The target is the N-terminal GLUE domain of vacuolar protein-sorting-associated protein 36 from Danio rerio.

Target sequence: MDRFMWTNGLLEMNETLVIQQRGVRLYDGEDKAKLDVGGVVLSTHRLLWRDQKNHECCICIPLSQVIFFEEQAAGIGKSAKIVIHLHP

Starting antibody Fv, numbered sequentially along each chain: VH: QVQLQESGPGLVKPSQTLSLTCSFSGFSLDDENVAVGWIRQPSGKGLEWLAHIYYDDDKRYNPSLKSRLTISKDTSKNQVSLKITSVTAADTAVYFCAHIPVTDDNLDYWGQGTLVTVSS VL: DIQMTQSTSSLSASVGDRVTITCRASQSVVNELNWYQQKPGKAVKLLIYYATKLHSGVPSRFSGSGSGTDYTLTISSLQQEDFATYFCQQSFRTKYTFGQGTKLEIK

Backbone model:
Amino acid sequence: MDRFMWTNGLLEMNETLVIQQRGVRLYDGEDKAKLDVGGVVLSTHRLLWRDQKNHECCICIPLSQVIFFEEQAAGIGKSAKIVIHLHP
Amino acid sequence: QVQLQESGPGLVKPSQTLSLTCSFSGFSLDDENVAVGWIRQPSGKGLEWLAHIYYDDDKRYNPSLKSRLTISKDTSKNQVSLKITSVTAADTAVYFCAHIPVTDDNLDYWGQGTLVTVSS
Amino acid sequence: DIQMTQSTSSLSASVGDRVTITCRASQSVVNELNWYQQKPGKAVKLLIYYATKLHSGVPSRFSGSGSGTDYTLTISSLQQEDFATYFCQQSFRTKYTFGQGTKLEIK
């Protein structure tokens, strides 16, 4: 969790919702055995994720911390995945 | 064709336990995208969420009522049950069950409701 | 807890009118906002979810808008079958909460 920031899920005054997607599984590379499903919000400032059962559990990543994305397109029997690479 | 039907006792005396059953068809509680919830509406008042139960038996309760509520499921019978202990006149309401698509997080199909009156 | 307020408890309109119903949350719900229609003796119906998305089978005259704390349900051309009570509901927190409802009466 050191690479994620806890948040209450509220957007800042200057921050607008860009896109929202539910049913997204979140993997932390160190804790791959733990499968967390939630909703993703992309805003003008951050990428946020909220647990689908415990909505008070919300984390975020500032977009400024992202180095790059790797897209793994959906295939036969596979869901699409995005790997997010963050600054140290 | 998602359908839900509530059943209950109609009349319950104060201090007794109220037991409600939701029978449904058109979906299964084995589905990872399914939960079933209970909502009530006292006469002339707004809607109040009570509880819901997920496909994997995980449960959420309204904190104001949690000590008196028990939700459970019987997947083989396509039923969800709710118990409310120590009822008072304040528990008189129409009780609804509803289907919850977990990823959409809404109440997309409701039963018609069943009236429960708490009276001596 | 997030309190949902529908400031208008009752309103009257004629067939063909454009009607708006408002809902205010005590804190931002970040578009986690649903609209429902309730008629006496019938099952409650979902109309709009995620503030703006039309549920399957709902007529296109219904639409939702808003953000943050302020949300609106609009009926663009009122029909006789639209007399009902309309509720907003937030799913931003685990405890769902509902507005007290707006009763729409048709003349």
């Amino acid at each position: 969790m050191d690479r994620f920031m806890w948040t209450n899920g509220l957007l800042e005054m200057n921050e607008t919702l860009v896109i929202q997607q539910r049913g997204v599984r979140l993997y932390d590379g160190e804790d791959k055995a733990k499968l967390d499903v939630g909703g993703v919000v992309l805003s003008t400032h951050r990428l946020l994720w909220r647990d689908q059962k415990n909505h008070e559990c919300c984390i975020c990543i500032p977009l400024s911390q992202v180095i790059f994305f790797e897209e793994q397109a959906a295939g036969i029997g596979k869901s699409a995945k995005i790997v997010i690479h963050l600054h140290p | 064709q998602v359908q839900l039907q509530e059943s209950g006792p109609g009349l319950v005396k104060p201090s007794q336990t109220l037991s409600l059953t939701c029978s449904f068809s058109g979906f299964s509680l084995d589905d990872e995208n399914v939960a079933v919830g209970w909502i009530r509406q006292p006469s002339g008042k707004g809607l109040e969420w009570l509880a819901h139960i997920y496909y994997d038996d995980d449960k959420r309760y309204n904190p104001s009522l949690k000590s008196r509520l028990t939700i459970s499921k019987d997947t083989s019978k396509n039923q969800v049950s709710l118990k409310i202990t120590s009822v008072t006149a304040a528990d008189t309401a129409v009780y609804f069950c509803a289907h919850i698509p977990v990823t959409d997080d809404n109440l997309d199909y409701w039963g018609q409701g069943t009236l429960v009156t708490v009276s001596s | 807890d997030i309190q949902m307020t529908q400031s208008t408890s009752s309103l009257s309109a004629s067939v063909g009118d454009r009607v708006t119903i408002t809902c205010r949350a005590s804190q931002s719900v970040v578009n986690e906002l649903n609209w429902y229609q309730q008629k006496p003796g019938k099952a409650v119906k979902l109309l709009i979810y995620y503030a703006t998305k039309l549920h399957s089978g709902v007529p296109s005259r219904f639409s939702g808008s808003g953000s943050g704390t302020d949300y609106t349900l609009t009926i663009s051309s009122l029909q006789q079958e639209d007399f009902a009570t309309y509720f907003c509901q937030q799913s931003f927190r685990t405890k769902y909460t509902f507005g007290q409802g707006t009763k729409l009466e048709i003349k």

All structures and binding effects here are computed, not measured.

What happens to affinity when light T94Q is introduced into the starting design, the first reference? Predicted affinity falls sharply. Light T94 hydrogen-bonds to target E56 and the backbone of target H55, whereas the variant cannot be placed reliably. Glutamine may be too long to fit against this loop.

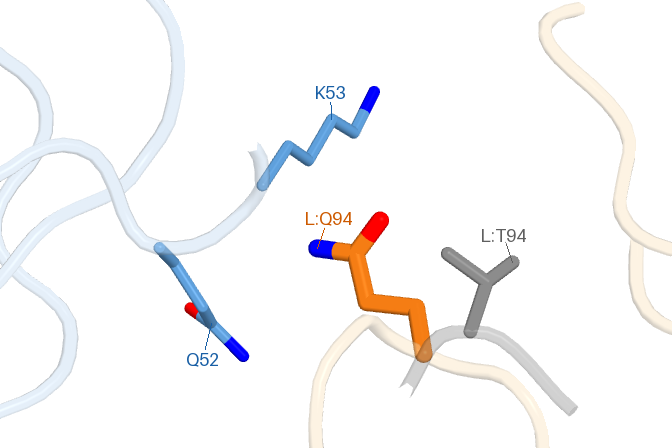
Light T94Q near target Q52 and K53, with the old binder overlaid on the new pose (old side chain gray, new orange, target residues blue). In every panel, a dashed line is a polar contact in that particular model; the text goes by what most predictions agree on, which may be fewer bonds.

Judge the heavy T103Q variant: does binding drop? No, predicted binding holds steady. This CDR-H3 position trades packing on target G23 for a backbone hydrogen bond to target R22. Losses elsewhere, including heavy D105's salt bridge to that arginine, may offset the new bond.

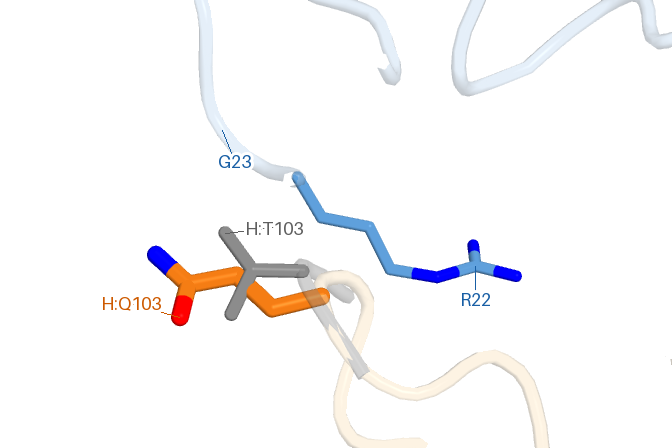
Heavy T103Q beside target R22 and G23.

How is binding affected by light E32Q + Y50E + R93H? Negatively, by prediction. In the reference, light E32 and Y50 hold target R22, while light R93 reaches target N8, H55 and E56. The variant has no dependable modelled arrangement, and the blame cannot be divided among the changes.

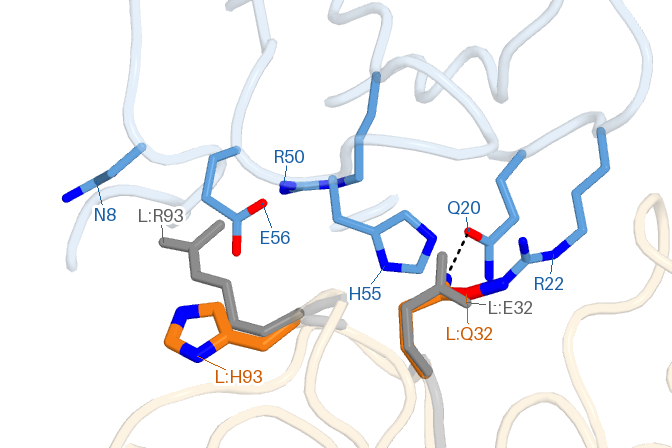
Light E32Q and R93H with target N8, Q20, R22, R50, H55 and E56.

What happens to affinity with heavy I100Y + heavy D105E + light Y96F? Predicted affinity rises, and this variant becomes the reference. Heavy E105 keeps the salt bridge to target R22 and now packs against it, but gives up a hydrogen bond to target H55. Heavy D104 gains a backbone hydrogen bond to the same arginine. Heavy Y100 and light F96, at positions previously without steady contact, only graze target H55. The longer acid may suit the arginine, but no change can be credited alone.

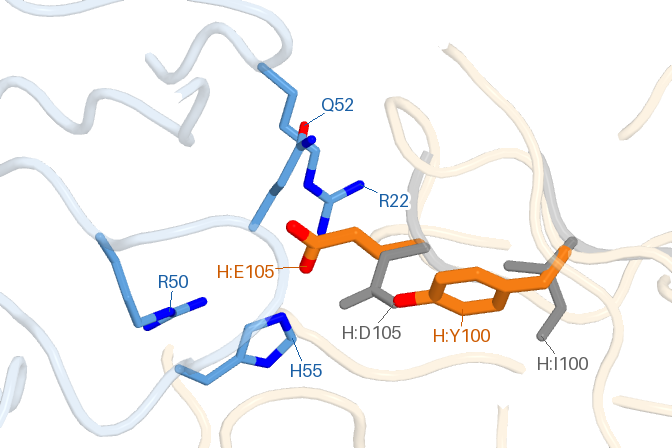
Heavy D105E and I100Y with target R22, R50, Q52 and H55.

Judge heavy T103I: does binding drop? No, it is expected to hold steady. Isoleucine rests against target R22 and G23, which threonine only brushes, but the extra contact brings no clear benefit and is not kept.

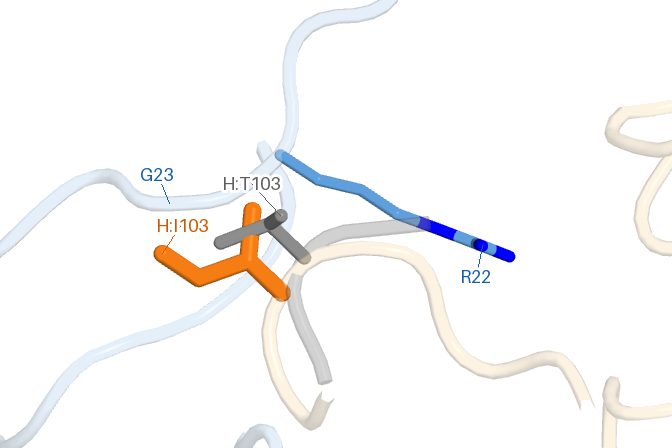
Heavy T103I beside target R22 and G23.

How is binding affected by light R93G? It isn't, really, in the prediction. Glycine loses the hydrogen bond to the backbone of target N8 and the packing on target E56, while its own backbone bonds to target H55. The arginine side chain seems dispensable, though it stays in the reference.

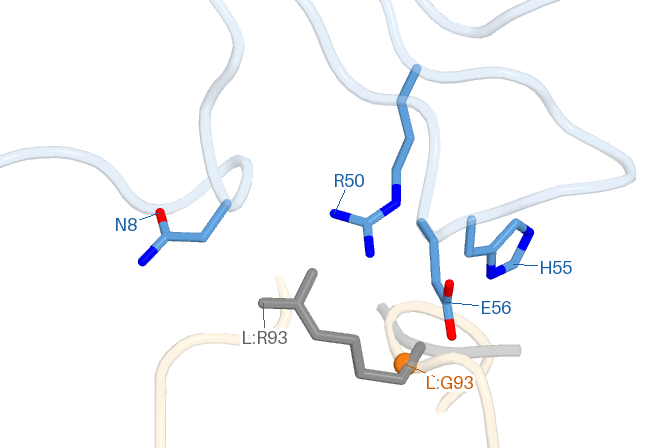
Light R93G with target N8, R50, H55 and E56.

What happens to affinity when heavy Y54Q is introduced? Computed affinity falls steeply. The tyrosine in CDR-H2 lies against target K53, and with glutamine no convincing complex emerges. The lysine's hydrocarbon stem probably needs a nonpolar neighbor.

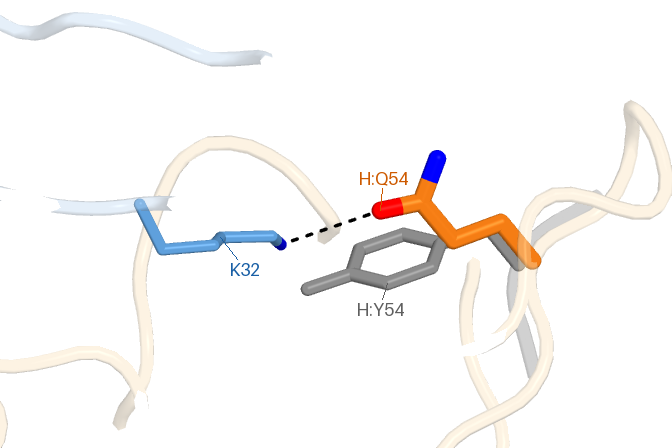
Heavy Y54Q near target K32, with the old binder overlaid on the new pose.

Judge heavy D58W: does binding drop? Yes, predicted binding drops greatly. Aspartate both touches target K53 and forms a salt bridge with it, while the variant's placement is uncertain. Lost charge, added bulk or both could be responsible.

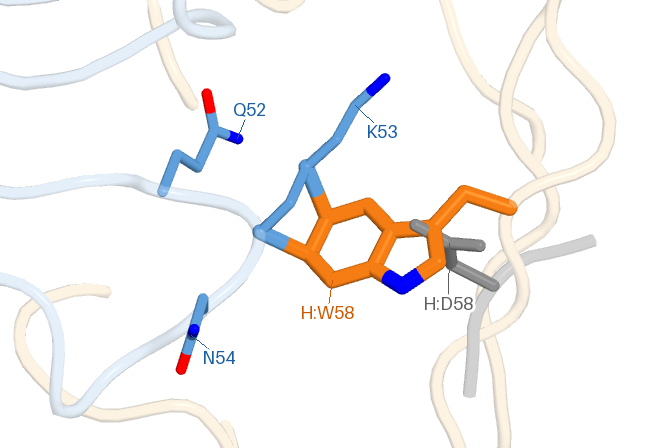
Heavy D58W with target Q52, K53 and N54.

How is binding affected by light V30L? Positively, as modelled, and the change joins the reference. Valine in CDR-L1 contacts target L10 and L11, whereas leucine contacts only the latter. It may fit this hydrophobic patch more snugly, but the contacts alone do not explain the gain.

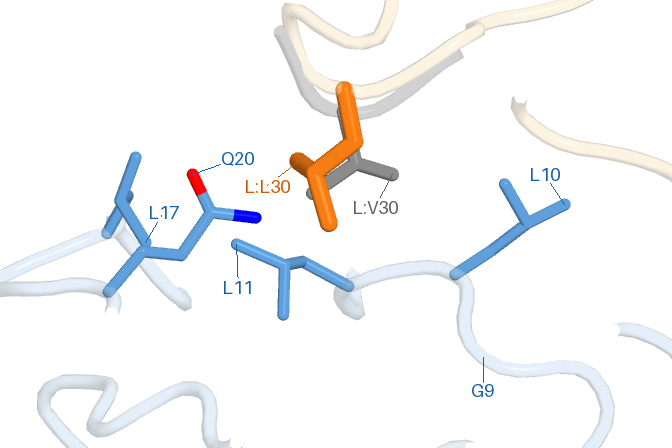
Light V30L with target G9, L10, L11, L17 and Q20.

What happens to affinity with light T94N? Predicted affinity holds steady, and threonine stays. Asparagine loses the hydrogen bonds to target E56 but bonds to the backbones of target K53 and H55 and nestles against the loop. Being shorter than glutamine may be what lets it fit.

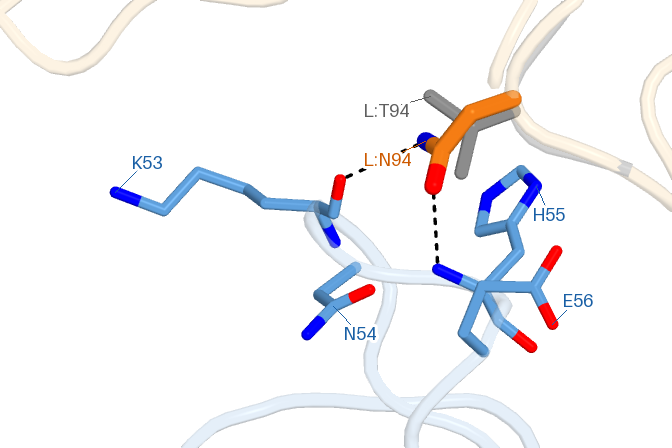
Light T94N with target K53, N54, H55 and E56.

Judge light S28M: does binding drop? No, predicted binding climbs, making this the reference. Serine scarcely reaches target L10, while methionine packs against both target L10 and L11. Light L30 and N31 also gain hydrogen bonds to target Q20. Covering the leucines with a flexible, nonpolar side chain is a likely source of the benefit.

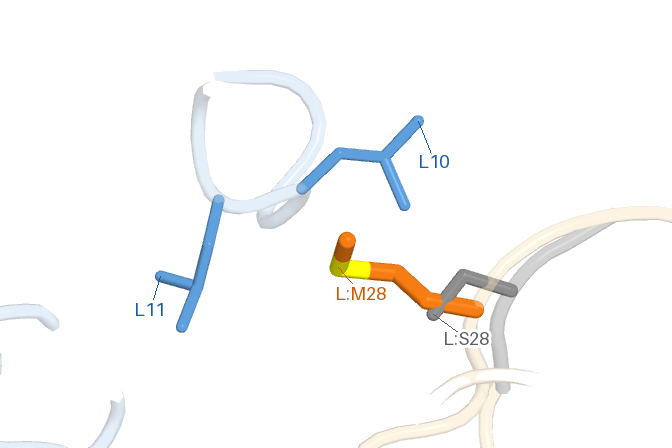
Light S28M beside target L10 and L11.

How is binding affected by light Y50A? Hardly at all, by prediction. Tyrosine lies against target Q20 and R22, while alanine just skims the arginine, and heavy E105 moves its salt bridge from target R22 to target R50. The ring appears optional, though the reference retains it.

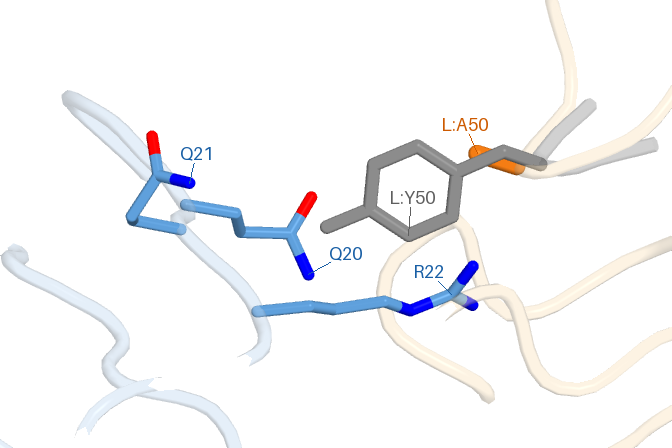
Light Y50A with target Q20, Q21 and R22.

What happens to affinity when light E32Q is introduced alone? Computed affinity falls a long way. Glutamate forms salt bridges with target R22 and R50, while glutamine merely packs on the first and hydrogen-bonds to the second. Light R93 also ends up near the like charge of target R50. Since the two side chains are similar in size, the negative charge is probably what matters.

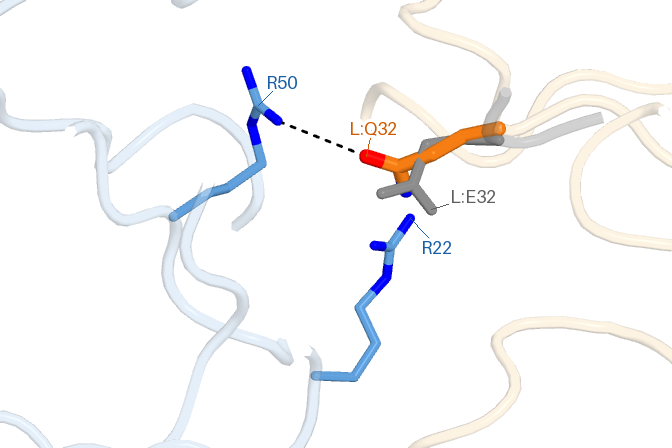
Light E32Q with target R22 and R50.

Judge heavy T103I on the present reference: does binding drop? No, predicted binding again holds steady. Both side chains make only glancing contact with target R22, G23 and Q52, and isoleucine's faint touch on target V37 adds nothing evident.

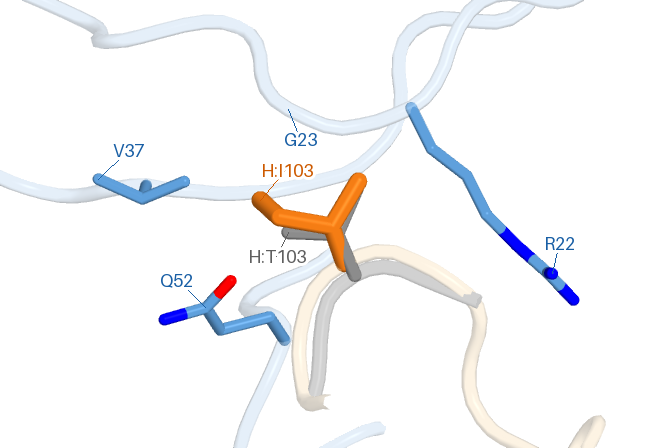
Heavy T103I with target R22, G23, V37 and Q52.

How is binding affected by light R93H alone? Negatively, as computed. Histidine loses the bond to the backbone of target N8 and hardly meets target H55. Glycine is tolerated without that bond, so the likelier cause is the ring disturbing its surroundings: the salt bridges from heavy E105 to target R22 and from light E32 to target R50 both disappear.

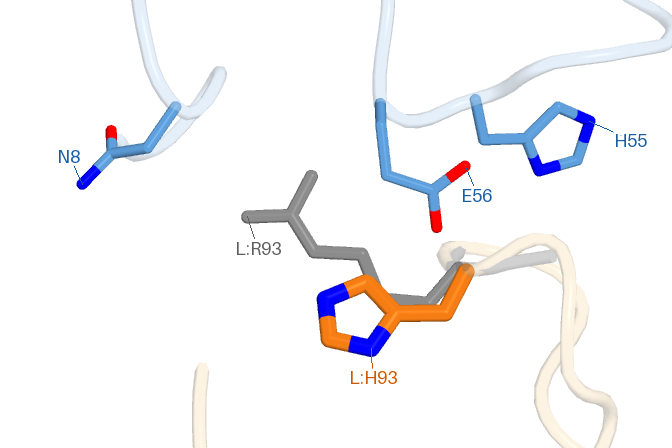
Light R93H with target N8, H55 and E56.

What happens to affinity with heavy E105D + light M28S + light S91A? Predicted affinity falls. Heavy D105 keeps the salt bridge to target R22 and adds one to target R50, and light A91 preserves the backbone bond to target H55. Light S28, however, gives up the packing on target L10 and L11. That loss is a plausible cause, though the other changes may contribute.

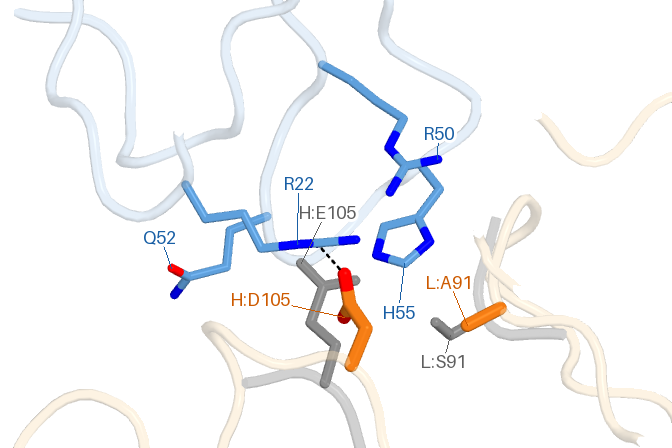
Heavy E105D and light S91A with target R22, R50, Q52 and H55.

Judge heavy Y54L: does binding drop? No, modelled binding holds steady, and the reference is unchanged. Leucine packs against target K53 as tyrosine does, although heavy D58 loses its salt bridge there. Set beside the glutamine result, this suggests that nonpolar surface matters more than an aromatic ring.

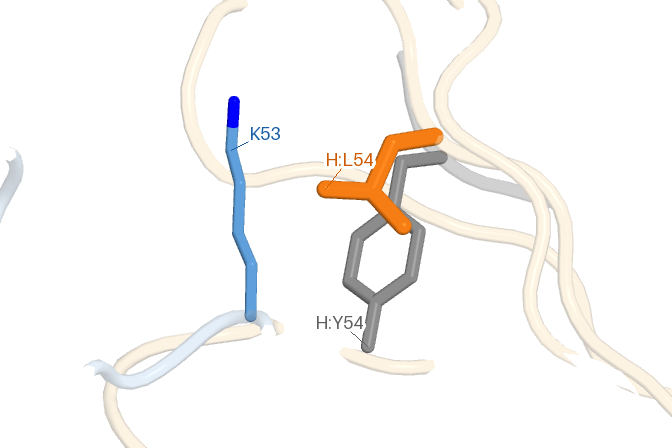
Heavy Y54L beside target K53.

The best design carries heavy I100Y + D105E and light S28M + V30L + Y96F. It is predicted to bind far better than the start, with moderate confidence in its modelled interface.

Its sequence: VH: QVQLQESGPGLVKPSQTLSLTCSFSGFSLDDENVAVGWIRQPSGKGLEWLAHIYYDDDKRYNPSLKSRLTISKDTSKNQVSLKITSVTAADTAVYFCAHYPVTDENLDYWGQGTLVTVSS VL: DIQMTQSTSSLSASVGDRVTITCRASQMVLNELNWYQQKPGKAVKLLIYYATKLHSGVPSRFSGSGSGTDYTLTISSLQQEDFATYFCQQSFRTKFTFGQGTKLEIK

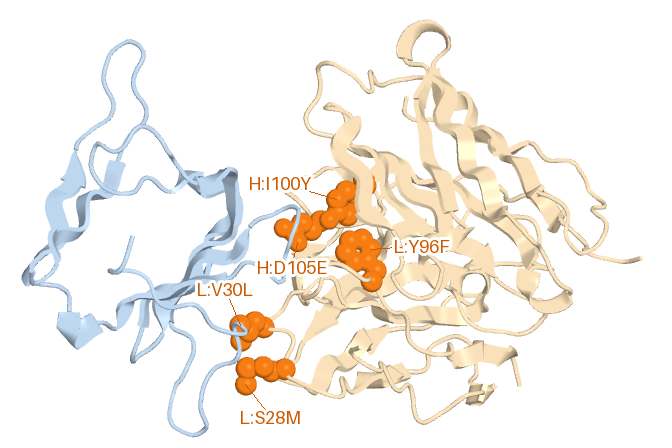
The whole final complex, with the target pale blue, the binder pale orange and side chains that differ from the start as orange spheres.

For this target, the predictions favor acids facing its basic residues: above all light E32 at target R22 and R50, joined by heavy E105 at target R22 and heavy D56 and D58 at target K53. That lysine also appears to want a packing partner such as tyrosine or leucine at heavy 54. Target L10 and L11 are best served by the nonpolar light M28 and L30, and the loop around target H55 by a compact polar residue, threonine or asparagine, at light 94. Heavy Y100, heavy E105 and light F96 are supported only as a group.

Heavy 103 and light 50 tolerate the single changes tried without benefiting, and light 93 accepts glycine. The predictions argue against neutralizing light E32, placing tryptophan at heavy 58 or histidine at light 93, and using glutamine at heavy 54 or light 94.